Mutations in a minibinder against a Sphingomonas MarR-type protein

The target was an HTH marR-type domain-containing protein from Sphingomonas.

Target sequence: MSRKKQDPADTEQPGDPIAAPGSIEELMCARAEADHRASVESIIRVREARGKFMPENWFSDPAWDILLRLYQAYLDGLERTVGDLGSFASTSPATTIRWLDVLTARGWIHRRRDERDQRRVFITLSEEGAEQMRECFEQMRKIC

Starting binder: MRPVEEMSDEELDEEAEETERELMESDDPADLRLWLRFMMILDLLEASGSGSMARLRRELRELIEAFRRRRAAQ

Co-folded model of the target and the binder:
């Protein structure tokens, strides 16, 4: 049992324009992911700018911040640690863990402890969590 | 309880904040899906210029109405 050298969710580079879809559905999924990647980045940038200039209390949505970053990582074939997510949400480690517990119980995220460094825990969206985020961003695209 | 269509934009924003808070605290999976929609719309409203505001506020009213219907059915 070896640690995977490649991200198992990504045999192709994200954003590779020569990823040749074999069907119309595959072409549409690739285009939707590229659109969502730009959208999630924009939302994150606005929220980061807002947090820099505003008092923190009334813009602190830790669970939403966590989900945005997990969806960004999902689209890029990356994993985030608990520490990464705490930094993004500008919140205490205890608050971060509490929301991760909630999202885990709801089946929207998975946790995996790093076998090489037990202090690190990786977080990814589950299939259901990724589907919910995809639906959310697709509905936003139709509104805008 | 006042009809959502009669609310001013400020009243709508206050109602949306309370509704979002209640949705976030819910154990019901359908409420969490509705919460996602709320968070997205609220972010878009803060980022938008005037071109999309009316459409986004209609979406917000519909989401609040959906939440009220779910609570009335409990």
């Amino acid at each position: 049992m070896s640690r995977k050298k490649q991200d198992p969710a990504d045999t192709e580079q994200p954003g590779d324009p020569i990823a040749a879809p074999g069907s119309i559905e595959e072409l549409m999924c690739a285009r939707a992911e590229a659109d969502h990647r730009a959208s999630v980045e924009s939302i994150i940038r606005v929220r980061e700018a807002r947090g820099k200039f505003m008092p923190e209390n009334w813009f602190s949505d830790p669970a939403w911040d966590i989900l945005l970053r997990l969806y960004q990582a999902y689209l890029d074939g990356l994993e985030r640690t608990v520490g990464d997510l705490g930094s993004f949400a500008s919140t205490s480690p205890a608050t971060t863990i509490r929301w991760l517990d909630v999202l885990t119980a709801r089946g929207w995220i998975h946790r995996r402890r790093d076998e090489r460094d037990q202090r690190r825990v990786f977080i990814t969206l589950s299939e259901e969590g990724a589907e919910q985020m995809r639906e959310c961003f697709e509905q936003m695209r139709k509104i805008c | 309880m006042r009809p959502v269509e009669e609310m001013s934009d400020e009243e709508l924003d206050e109602e949306a904040e309370e509704t979002e808070r209640e949705l976030m605290e819910s154990d019901d999976p359908a409420d969490l899906r509705l919460w996602l929609r709320f968070m997205m719309i609220l972010d878009l409203l803060e980022a938008s210029g005037s071109g999309s505001m009316a459409r986004l506020r209609r979406e917000l009213r519909e989401l609040i109405e959906a939440f009220r219907r779910r609570r009335a059915a409990q």

All structures and outcomes below were computationally predicted, and none was tested experimentally.

The first round changed binder Trp35 to Tyr and Phe38 to Ile, and came out ahead in the prediction. Trp35 had rested against target Ala63, Trp64 and Leu67; the tyrosine lost Leu67 but hydrogen-bonded to the Trp64 backbone. Position 38 made no lasting target contact in either form. The new bond may have helped, although neither mutation was tested alone. Both entered the working design.

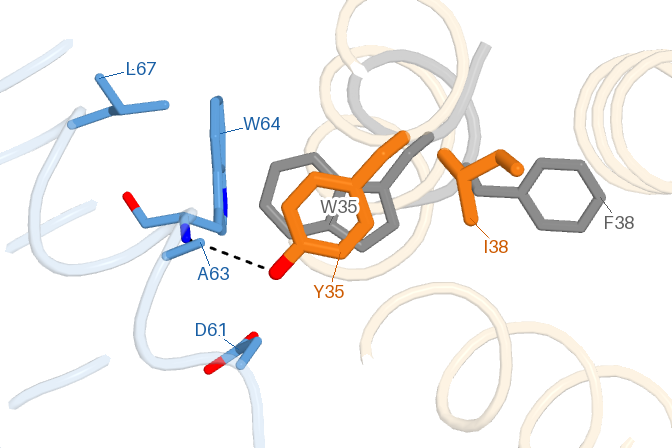
Trp35 to Tyr and Phe38 to Ile near target Asp61, Ala63, Trp64 and Leu67, with old side chains gray, new ones orange and target residues blue. These views use one predicted model apiece and draw its polar contacts as dashes; the discussion ignores those that don't recur across predictions.

Binder Leu44 to Gln gave a large predicted loss. The leucine had lain against target Met140, and the variant could not be placed reliably on the target. A polar amide probably suited this hydrophobic spot poorly.

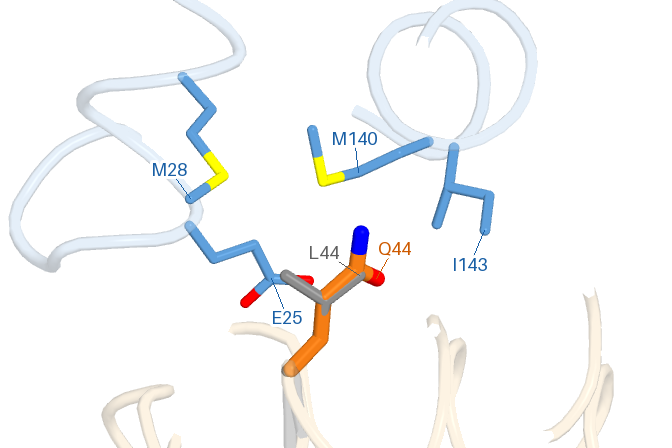
Leu44 to Gln, overlaid on the earlier pose, with target Met140 and Ile143.

Changing binder Leu36 to Arg was predicted to be strongly deleterious. Leu36 had nestled among target Trp64, Trp108 and Met133, and with arginine the binding mode became uncertain. This nonpolar pocket likely could not accommodate a long, charged side chain.

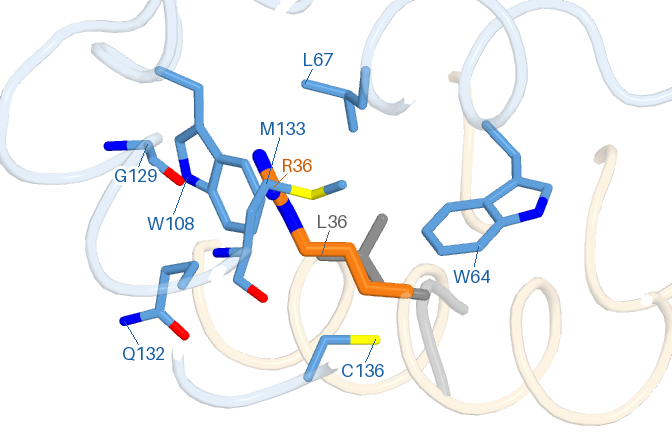
Leu36 to Arg, overlaid on the earlier pose, with target Trp64, Trp108 and Met133.

Binder Met24 to Val produced a predicted gain. Methionine had touched target Arg98 and Trp99; valine kept Trp99, and its backbone formed a hydrogen bond with target Arg106. The smaller side chain may have let the binder's main chain settle closer. Val24 joined the working design.

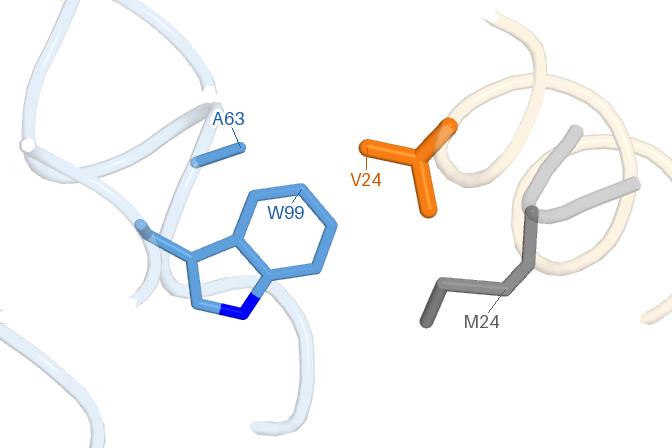
Met24 to Val, with the old binder overlaid on the new pose, beside target Ala63 and Trp99.

Binder Glu46 to Val was predicted to be neutral and was not retained. It exchanged a salt bridge to target Arg50 for a glancing contact with the target's own Val46, suggesting that this ion pair was dispensable.

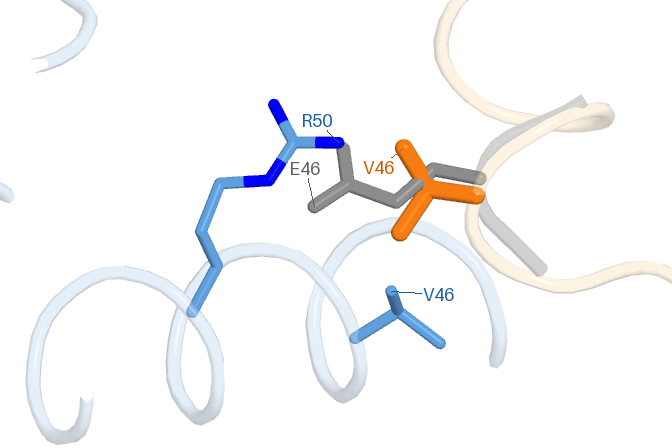
Glu46 to Val opposite target Val46 and Arg50.

With binder Leu32 to Val, the variant came out behind in the prediction. Both side chains touched target Trp108, so the contacts offered no clear explanation. Valine's shorter reach or lower helix propensity may have mattered.

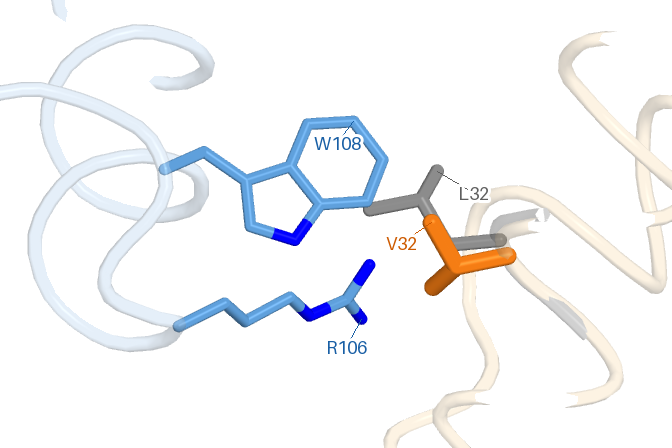
Leu32 to Val beside target Arg106 and Trp108.

Binder Val24 to Trp fell far behind the working design in the prediction. Tryptophan still met target Trp99, but the backbone hydrogen bond to target Arg106 disappeared, as did the contact between binder Glu25 and Trp99. The bulky ring probably displaced this end of the first helix.

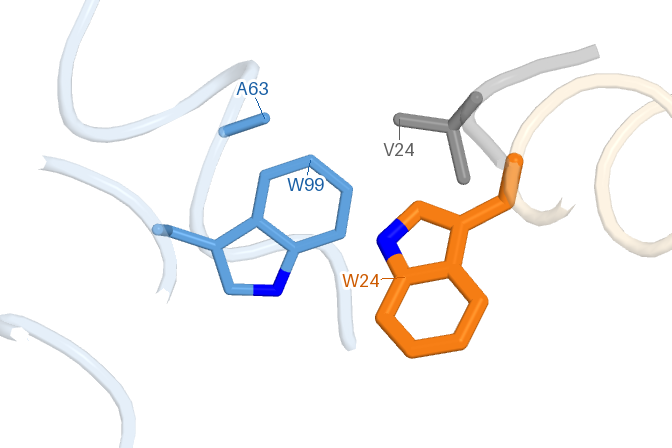
Val24 to Trp near target Ala63 and Trp99.

Binder Glu25 to Gln made little predicted difference and was dropped. Glutamate had leaned on target Trp99, whereas glutamine only grazed Trp99 and Arg106. Neither the charge nor the closer contact appeared important.

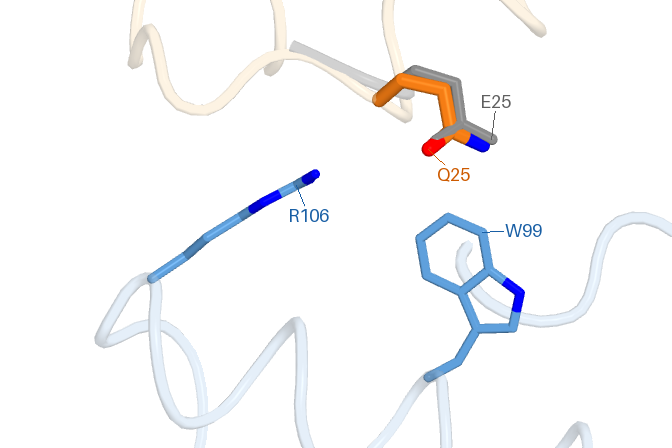
Glu25 to Gln beside target Trp99 and Arg106.

The next round combined binder Glu25 to Ala with Met39 to Lys, for a predicted loss. Alanine gave up target Trp99 and only brushed Arg106. Lysine kept methionine's contacts with target Asp61 and Trp64 and formed a salt bridge with Asp61, but also brought its positive charge near target Arg47. Repulsion may have outweighed the new ion pair, though the effects of the two mutations could not be separated.

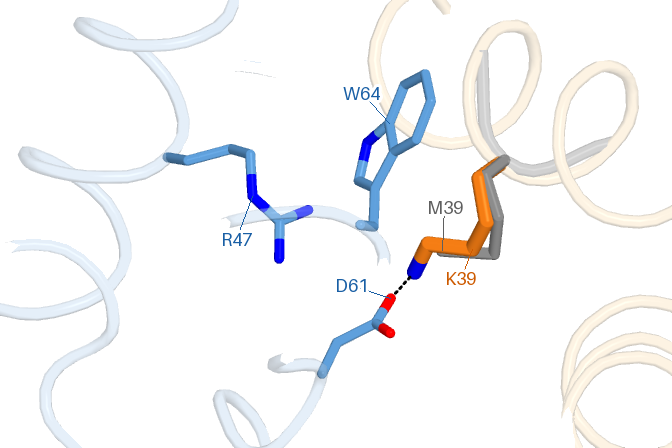
Met39 to Lys among target Arg47, Asp61 and Trp64.

Binder Met40 to Leu was predicted to be beneficial. Leucine lost target Ile43 but stayed against Trp64, Cys136, Phe137 and Met140, while binder Arg37 gained contacts with the target's Cys136 and Met140. A compact, less flexible hydrophobic side chain may have seated the second helix better. Leu40 was carried forward.

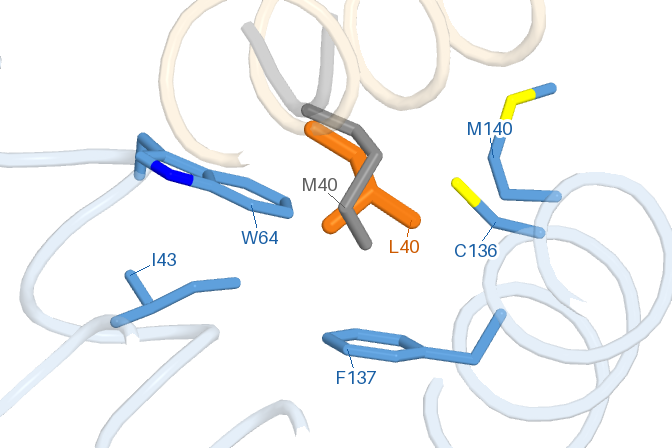
Met40 to Leu among target Ile43, Trp64, Cys136, Phe137 and Met140.

A large predicted loss followed binder Val24 to Phe. The ring kept target Trp99 and reached Ala63, Val102 and Leu103, and the backbone bond to Arg106 survived. However, binder Asp27 lost its salt bridge to target Arg106. As with tryptophan, extra bulk seemed to disturb neighboring interactions.

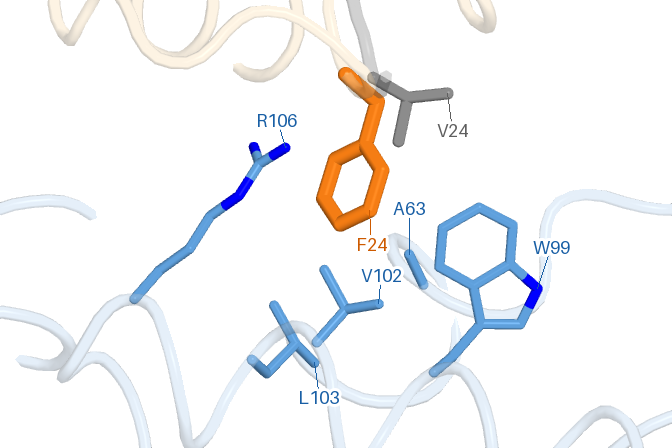
Val24 to Phe with target Ala63, Trp99, Val102, Leu103 and Arg106.

Binder Asp27 to Trp, in the loop after the first helix, was predicted to be highly deleterious. Tryptophan spread across target Trp99, Val102, Leu103 and Arg106, but the salt bridge to Arg106 vanished, along with the backbone hydrogen bonds from binder Val24 and Ser26 to that arginine. The added hydrophobic contact apparently could not replace this polar network.

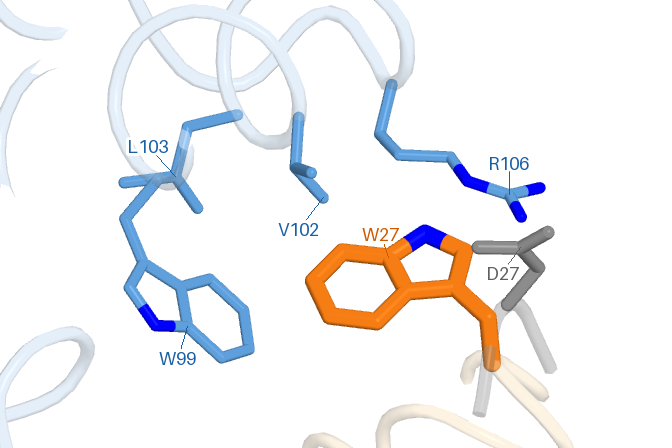
Asp27 to Trp with target Trp99, Val102, Leu103 and Arg106.

For binder Glu25 to Met, the predicted effect was neutral, so the working design was unchanged. Glutamate now only skimmed target Trp99 and Arg106, and methionine sat more fully against Trp99. As the glutamine variant had suggested, this contact seemed to count for little.

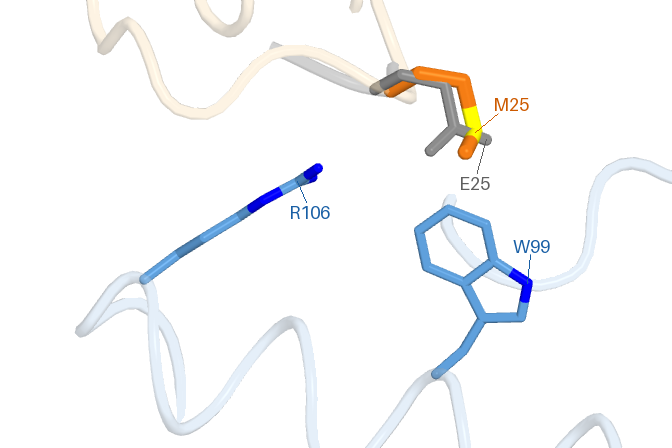
Glu25 to Met beside target Trp99 and Arg106.

Binder Leu36 to Ala together with Glu46 to Arg came out far behind in the prediction. Alanine retained target Trp64 and Trp108 but no longer reached Gln132, Met133 or Cys136. Arginine replaced the salt bridge to target Arg50 with a positive charge near both Arg47 and Arg50. An underfilled pocket, repulsion or both could have been responsible.

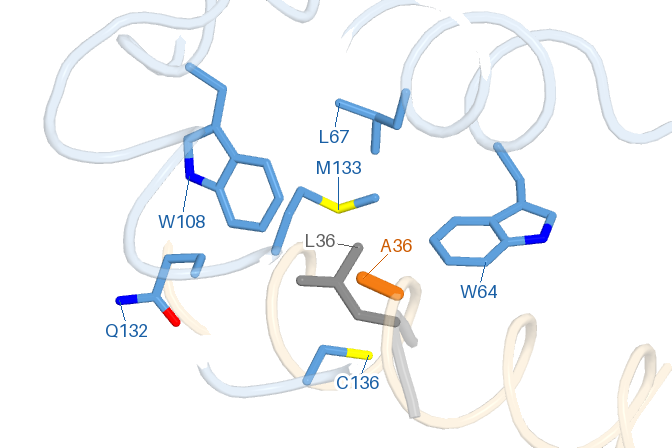
Leu36 to Ala among target Trp64, Trp108, Gln132, Met133 and Cys136.

Binder Arg55 to Phe, in the third helix, brought a predicted loss. Arginine had lain along target Ile143 and hydrogen-bonded to its backbone. Phenylalanine touched Ile143 and Cys144 but could not donate that bond, which may have helped anchor the helix.

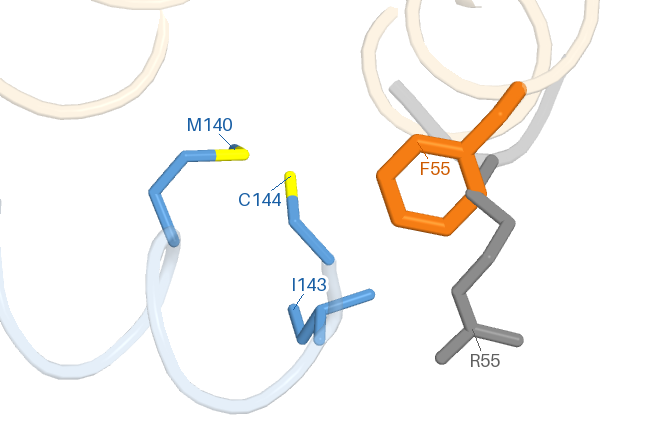
Arg55 to Phe near target Met140, Ile143 and Cys144.

Binder Leu36 to Asp was predicted to be severely deleterious. Leucine had been surrounded by target Trp64, Trp108, Gln132, Met133 and Cys136, and the variant yielded no dependable complex. Taken with the arginine result, this suggested that the pocket tolerated neither charge.

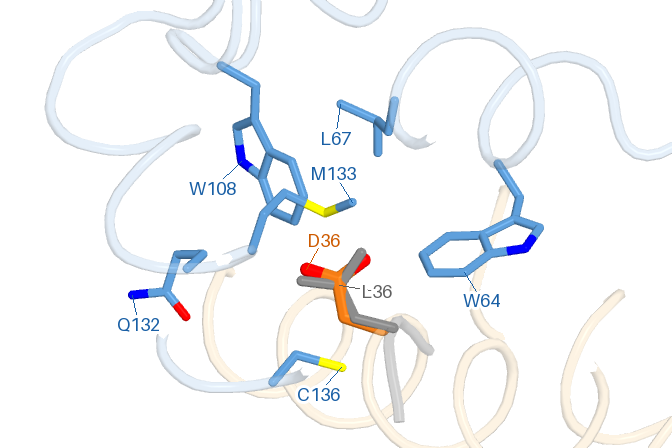
Leu36 to Asp, overlaid on the earlier pose, with target Trp64, Trp108, Gln132, Met133 and Cys136.

The best design overall carried Met24 to Val, Trp35 to Tyr, Phe38 to Ile and Met40 to Leu. It came out far ahead of the starting binder in the prediction, with a confidently modelled interface.

Final binder: MRPVEEMSDEELDEEAEETERELVESDDPADLRLYLRIMLILDLLEASGSGSMARLRRELRELIEAFRRRRAAQ

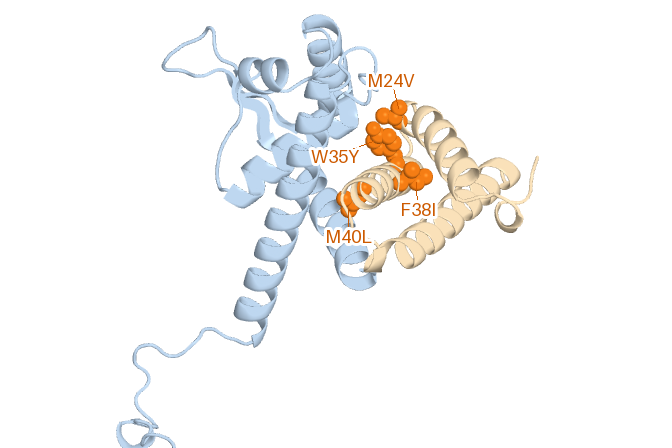
The final complex, with the target pale blue, the binder pale orange and side chains that differ from the start shown as orange spheres.

Overall, the predictions favored a hydrophobic face on the binder's second helix, with leucine at positions 32, 36, 40 and 44 against a target surface formed by Trp64, Trp108, Met133, Cys136, Phe137 and Met140. They disfavored charge at binder position 36, a polar amide at 44 and the shorter valine at 32. Binder Tyr35, bonded to the target's Trp64 backbone, was favored in combination with Ile38. Binder Asp43 paired with target Arg47 and hydrogen-bonded to Trp64, but was never varied.

Around this core, the predictions favored a small hydrophobic residue at binder position 24 against target Trp99, an acidic residue at 27 to engage target Arg106, and arginine at 55 to bond with the target's Ile143 backbone. Aromatic replacements were disfavored at all three positions, even when they touched more of the target. Binder positions 25 and 46 tolerated the uncharged replacements tried singly. On weaker evidence from paired mutations, the predictions also favored keeping positive charge at binder positions 39 and 46 away from the target's Arg47 and Arg50.